Scientist: How does a small protein grip a surface that mixes oily patches with charged side chains and exposed backbone? The target is an RNA 2',3'-cyclic phosphodiesterase from candidate-phyla bacteria.

Target: MRAFFCLELESPLQHEIDKITQVLRRARTKVSWVKPENLHVTVKFLGEIPAALVPKLEAAGRDALRESGIQKPVEWELDRVGAFPSLERPRVIWVGCSKEPEALGCLAVNLEVNLDSLGFAPERGHFVTHITLGRVKEEGPGVQDLAQALHSMKPFSHRARASAMTLMESQLTPQGSTYKPVFRLSFTP

Starting minibinder: DEEQFERGKAVFFRQLTIVFGQQLAAATSEERRERLISLMRFFLEELKNGVPPAGLSDGSPRAAFF

The two are predicted to dock like this:
């Protein structure tokens, strides 16, 4: 199964973030935009895993929550739009935080340590709280329009809230990715 | 831009040291401390070498400085 640990977003927040996507769509750049219902924060990407590992993954995730001292929903502010490799050359477009929520960073670190003990090497790059909005399909003159839209983005701030960490299964279909929760680890004991 | 690149790197360096410092202080076994130190060194070395945050390809605040 293809799997990843994530924070699911509440539907009202997904709709507010999708408004940002709709502004950026005006650039007419060829982008594979994430459907609002698929907007999430990835905590750890696992890739292809045997289904037999699921009980061990659940235990590792529960331990990471305990080790991080998370005992209630975590709230943070989403107030930054960004792009990789840069706003001027946008290939991946995302929303993130001017102030990183420390509780989520701690959760990601503890999960990484626990999964390393199960044989999952650290992912390339450290964790930063963000939501991917889309990926540019092809380079071309339309990319400059997207870069201008990103640069001109009006200030915003949206309160995000997570009450669980989810192991999510992903399947790629001709209509895009579909997500199915395998288990949810509540932040409230 | 080298100046903006270095500022983004400094922000991530500070974030990493805060998070790992908290987890090292909370660790209850020497084995866990050793794993945390090893992981911290790995990510800090990647940061020095310009490796962007995980999940991407998703980009990073540092990527916004290019």
């Amino acid at each position: 199964m293809r799997a990843f640990f994530c924070l699911e977003l509440e539907s009202p927040l997904q709709h507010e973030i999708d408004k940002i996507t709709q502004v950026l769509r005006r650039a007419r750049t060829k982008v594979s935009w994430v459907k609002p219902e698929n907007l999430h924060v990835t905590v750890k990407f696992l890739g292809e895993i045997p289904a037999a590992l699921v009980p061990k993954l659940e235990a590792a995730g529960r331990d990471a929550l305990r080790e991080s001292g998370i005992q209630k929903p975590v709230e943070w502010e989403l107030d930054r739009v960004g792009a990789f490799p840069s706003l001027e050359r946008p290939r991946v477009i995302w929303v993130g935080c001017s102030k990183e929520p420390e509780a989520l960073g701690c959760l990601a670190v503890n999960l990484e340590v626990n999964l390393d003990s199960l044989g999952f090497a650290p992912e390339r790059g450290h964790f930063v709280t963000h939501i991917t909005l889309g990926r540019v399909k092809e380079e071309g003159p339309g990319v400059q329009d997207l870069a201008q839209a990103l640069h001109s983005m009006k200030p915003f701030s949206h309160r995000a809230r997570a009450s669980a960490m989810t192991l999510m299964e992903s399947q790629l279909t001709p209509q895009g990715s579909t997500y199915k929760p395998v288990f949810r680890l509540s932040f409230t004991p | 831009d080298e100046e903006q690149f270095e500022r983004g790197k400094a922000v991530f360096f500070r974030q990493l040291t805060i998070v790992f410092g908290q987890q090292l202080a909370a660790a209850t076994s020497e084995e866990r401390r050793e794993r945390l130190i090893s992981l911290m060194r790995f990510f800090l070395e990647e940061l020095k070498n310009g490796v962007p945050p995980a999940g991407l390809s998703d980009g990073s605040p540092r990527a916004a400085f290019f």

Colleague: It has to bury nonpolar surface while leaving polar groups with partners. All structures and outcomes here are computed, not measured.

Scientist: Do the binder mutations Q23M, G55A and P61A raise, lower or preserve binding?

Colleague: They sharply lower predicted binding. In helix 1, methionine adds packing against target V109 but cannot keep glutamine's hydrogen bond to target N110. A55 in the binder's loop only grazes the target, and position 61 stays unengaged. The start remains our reference.

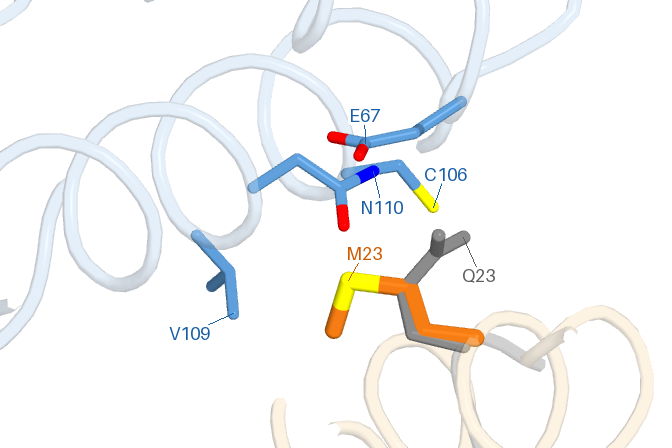
Q23M is shown with target E67, C106, V109 and N110, with the old side chain gray, the new one orange and target residues blue. Dashes in these pictures mark polar contacts in a single prediction; only those that persist from model to model count as bonds in the text.

Scientist: Would the S60D, A63V variant outcompete the reference?

Colleague: Plausibly not; they look evenly matched in the predictions. V63 in helix 3 gains contact with target R135, while the loop's position 60 still has no steady partner. Neither mutation is kept.

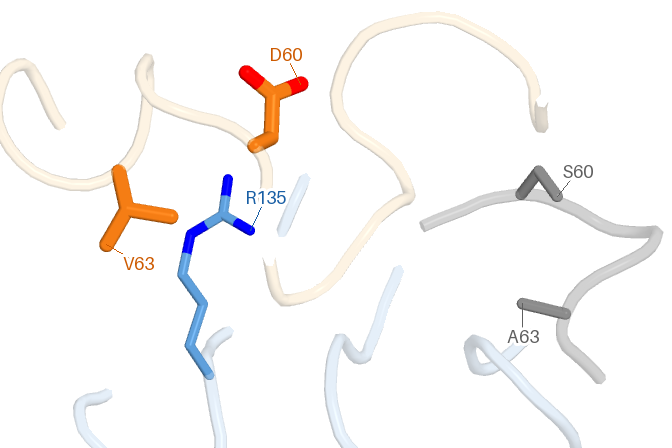
A63V and S60D appear with target R135, the old binder overlaid on the new pose.

Scientist: Does the G55E, A63M variant bind more tightly?

Colleague: No, it is predicted to bind far less tightly. E55 loses glycine's light contacts with target E123 and H130, and M63 only skims the surface. The binder shifts, taking its P52 off target F84. Position 55 may have little room for a side chain.

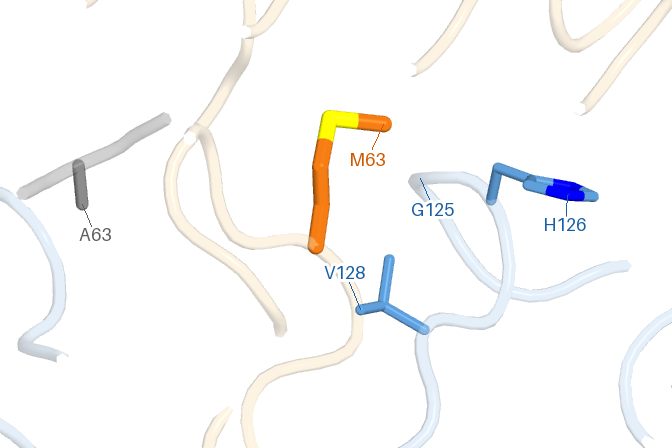
A63M appears with target G125, H126 and V128, the old binder overlaid on the new pose.

Scientist: Do F20W, V51A and A54V compromise binding?

Colleague: Yes, severely, in the model. The bulkier W20 in helix 1 loses target V109, and the smaller A51 in the loop loses target R124. V54 retains the backbone hydrogen bond to target H126, but the pose moves.

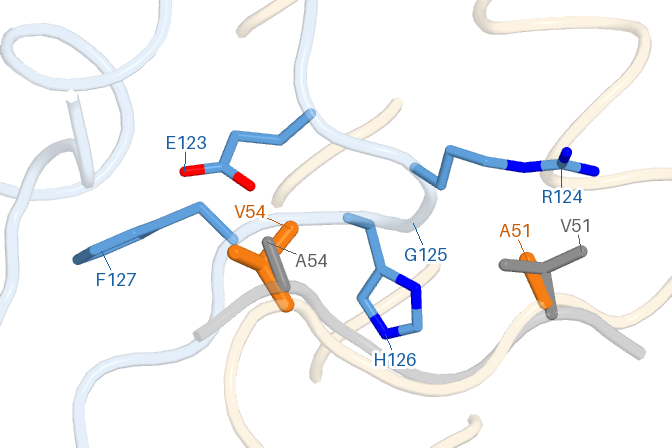
A54V and V51A are shown with target E123 through F127.

Scientist: In the model, do L16Q, Q23A and E46W tighten or loosen the complex?

Colleague: They loosen it greatly. Polar Q16 in helix 1 leaves target H126, and A23 gives up the hydrogen bond to target N110. W46 in helix 2 lies against target E123 through G125 but lacks glutamate's bond to that backbone. The added bulk seems a poor substitute.

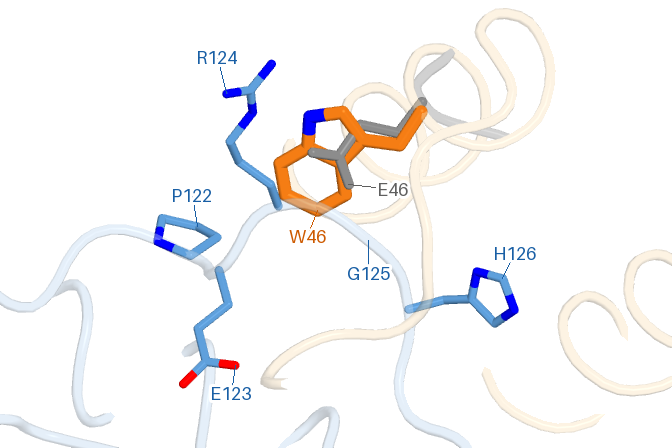
E46W is shown with target P122 through H126.

Scientist: What do E46L, L56A and F66G do to binding?

Colleague: They lower predicted binding steeply. L46 still meets target R124 and G125, but its side chain cannot hydrogen-bond. The loop's A56 meets target F84, and terminal position 66 has no lasting contact either way. The binder shifts and sheds packing from its first two helices.

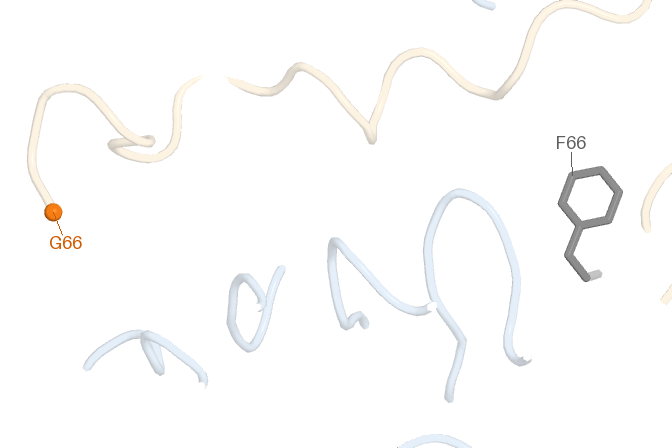
F66G appears with the old binder overlaid on the new pose and no target residue near enough to draw.

Scientist: Would the Q15P, L16E variant outcompete the reference?

Colleague: No, it is expected to lose by a wide margin. P15 drops glutamine's contact with target E100, and proline may distort helix 1. E16 still meets target H126, but a charge probably suits that spot less than leucine does.

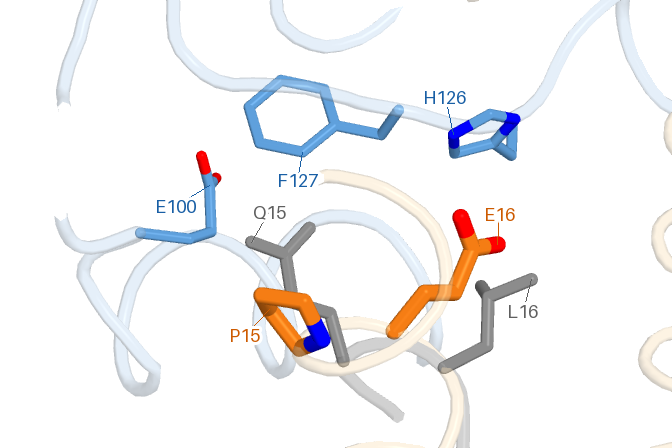
L16E and Q15P are shown with target E100, H126 and F127.

Scientist: Does the L16F, A54S, D58N variant bind more tightly?

Colleague: No, much less tightly, by prediction. F16 loses target H126, suggesting that shape matters there as well as oiliness. In the loop, S54 adds a hydrogen bond to target E123 and N58 settles against target R91 and V92, apparently without compensating.

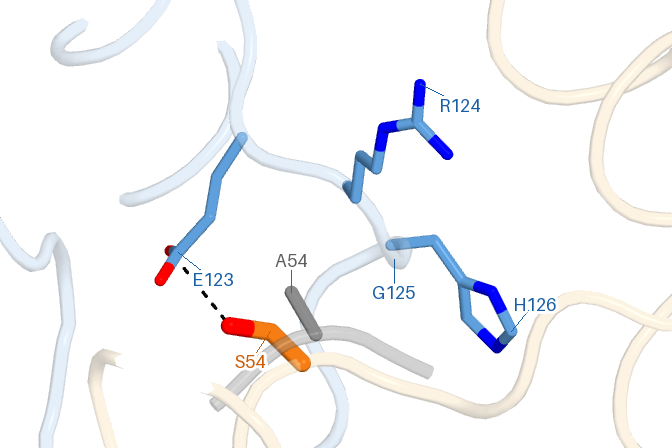
A54S is shown with target E123 through H126.

Scientist: Does A54S with A64W compromise binding?

Colleague: Yes, predicted binding falls. Serine again bonds to target E123, while W64 in helix 3, where alanine had no partner, just brushes target W94. These contacts don't explain the decline.

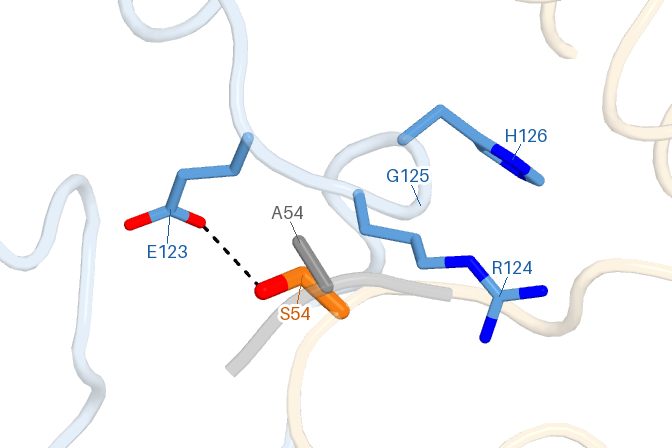
A54S appears beside target E123, R124, G125 and H126.

Scientist: Do V19T, R35D and G55N tighten or loosen the modelled complex?

Colleague: They loosen it drastically, and no reliable pose emerges. In the reference, V19 in helix 1 nestles against target G105, C106 and V109, and R35 in helix 2 lies along target V113 and S117. Added polarity, reversed charge or the lost glycine could each be responsible.

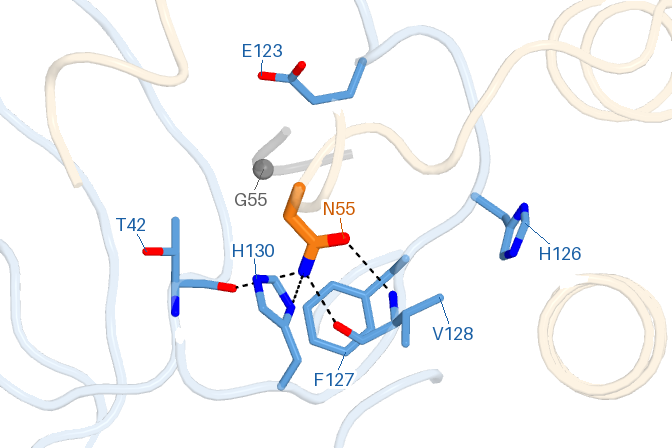
G55N is shown with target T42, E123, H126, F127, V128 and H130.

Scientist: Do R35K, A63P and A64Q raise, lower or preserve binding?

Colleague: They lower it in the model. K35 keeps target V113 and hydrogen-bonds to target S117, while binder positions 63 and 64 stay unengaged. The contacts offer no clear cause, though proline might disturb helix 3.

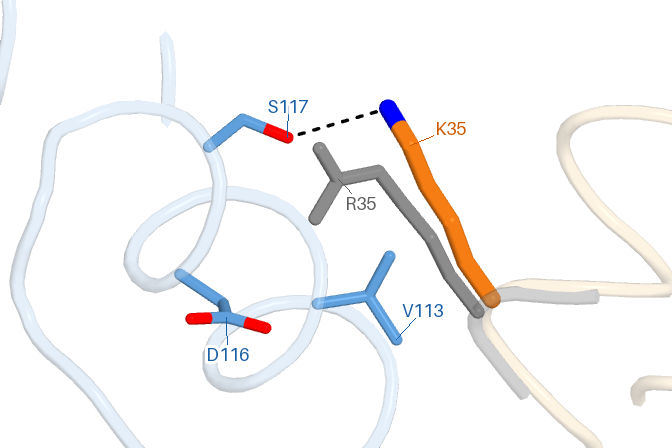
R35K is shown with target V113, D116 and S117.

Scientist: Would the L47I, G59K variant outcompete the reference?

Colleague: Yes, the prediction is that it would. In helix 2, I47 rests against target H126, which leucine only grazes. The loop's position 59 has no steady partner before or after, and binder E46 loses its packing with target R124. Isoleucine's branching may fit better, but neither mutation is tested alone. Both enter the new reference.

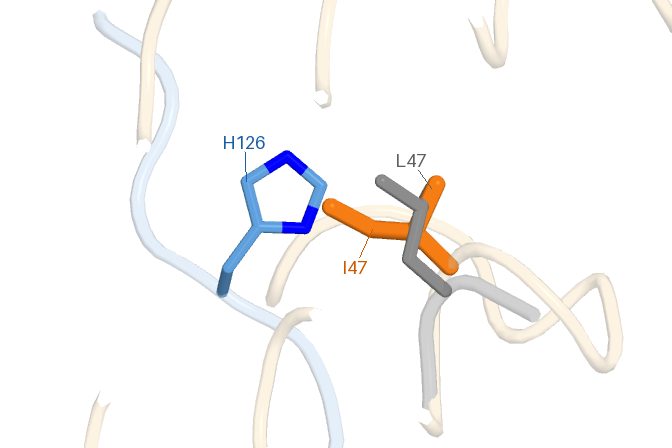
L47I is shown with target H126.

Scientist: Does adding D58P, F65L and F66I make it bind more tightly?

Colleague: Yes, more tightly, as modelled. In the current reference, unlike the start, all three positions already engage the target. P58 gives up aspartate's salt bridge to target R91, but removes a like charge near target E139 and fits against target F84, R91 and V92.

L65 in helix 3 covers less than phenylalanine but keeps target F4 and F45, and its backbone hydrogen bonding moves from target R2 to S177 and Y179. I66 trades target F4, H40 and F45 for S32, V34, G134 and R135, adding a backbone bond to target S177. Smaller side chains may seat the tail better, though the gain belongs to all three mutations together. This becomes the reference.

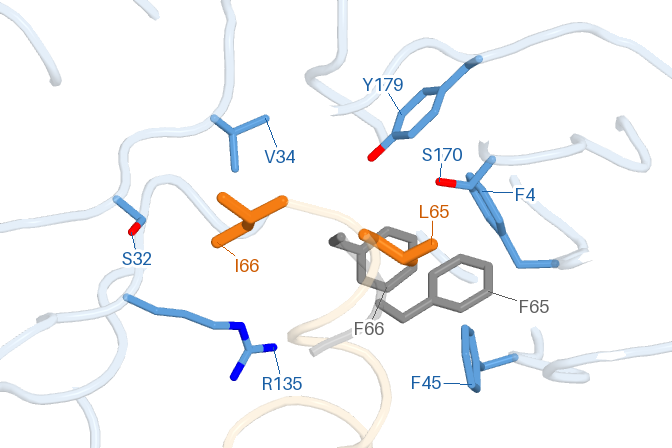
F65L and F66I are shown with target F4, S32, V34, F45, R135, S170 and Y179.

Scientist: Do L39F, E46Q and I66F compromise binding relative to that?

Colleague: Yes, heavily, in the prediction. In helix 2, F39 reaches further, to target V113 and D116, and Q46 keeps the bond to target G125. F66 loses the backbone bond to target S177. Binder F12, Q15 and L16 also lose target V128, E100 and H126 respectively, so the larger rings may disturb the wider fit.

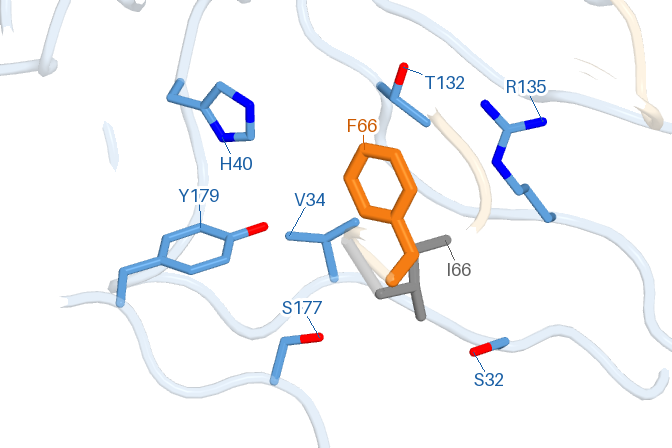
I66F is shown with target S32, V34, H40, T132, R135, S177 and Y179.

Scientist: In the model, do A54L and A63Q tighten or loosen the complex?

Colleague: They loosen it. L54 keeps the backbone bond to target H126 but exchanges target E123 for T42 and K44. Position 63 moves from target R135 to F45, and binder I66 loses target S32 and G134. The extra bulk may displace the tail. Neither mutation is kept.

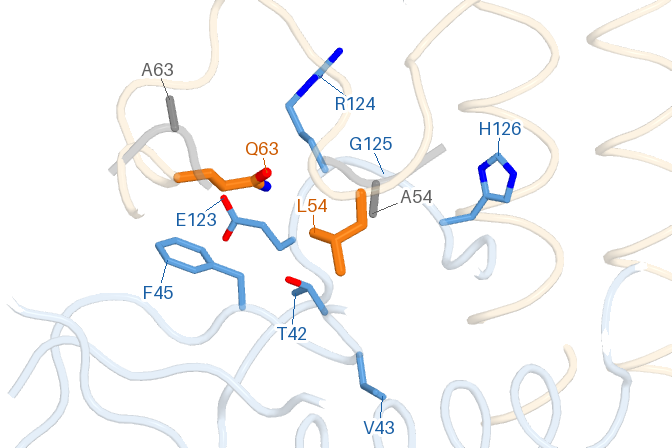
A54L and A63Q are shown with target T42, V43, F45 and E123 through H126.

Scientist: Which design is best overall?

Colleague: The one carrying L47I, D58P, G59K, F65L and I66 in place of F66, with a confidently modelled interface and better predicted binding than the start: DEEQFERGKAVFFRQLTIVFGQQLAAATSEERRERLISLMRFFLEEIKNGVPPAGLSPKSPRAALI

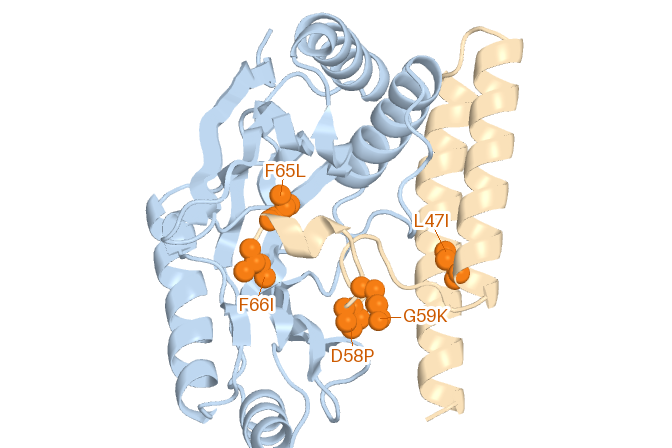
The final complex shows the target in pale blue and the binder in pale orange, with side chains that differ from the start as orange spheres.

Scientist: So what does this target want from a binder?

Colleague: The predictions favor nonpolar binder V19, F20 and L36 along the target helix bearing V109 and V113, with binder Q23 bonding to target N110 and binder R32 pairing with target E67. Around target H126, they favor hydrophobic binder F12, L16, F43 and I47, plus hydrogen bonds from binder E46 and A54 to that loop's backbone. Further along, they favor binder P58 against target F84 and V92, and an aliphatic L65 and I66 whose backbone reaches target S177.

They disfavor variants that enlarge binder A54 or G55, replace L16, or remove the hydrogen bonds of Q23 or E46. These mutations always come with others, so each warning is an inference, but added contacts alone do not ensure better predicted binding.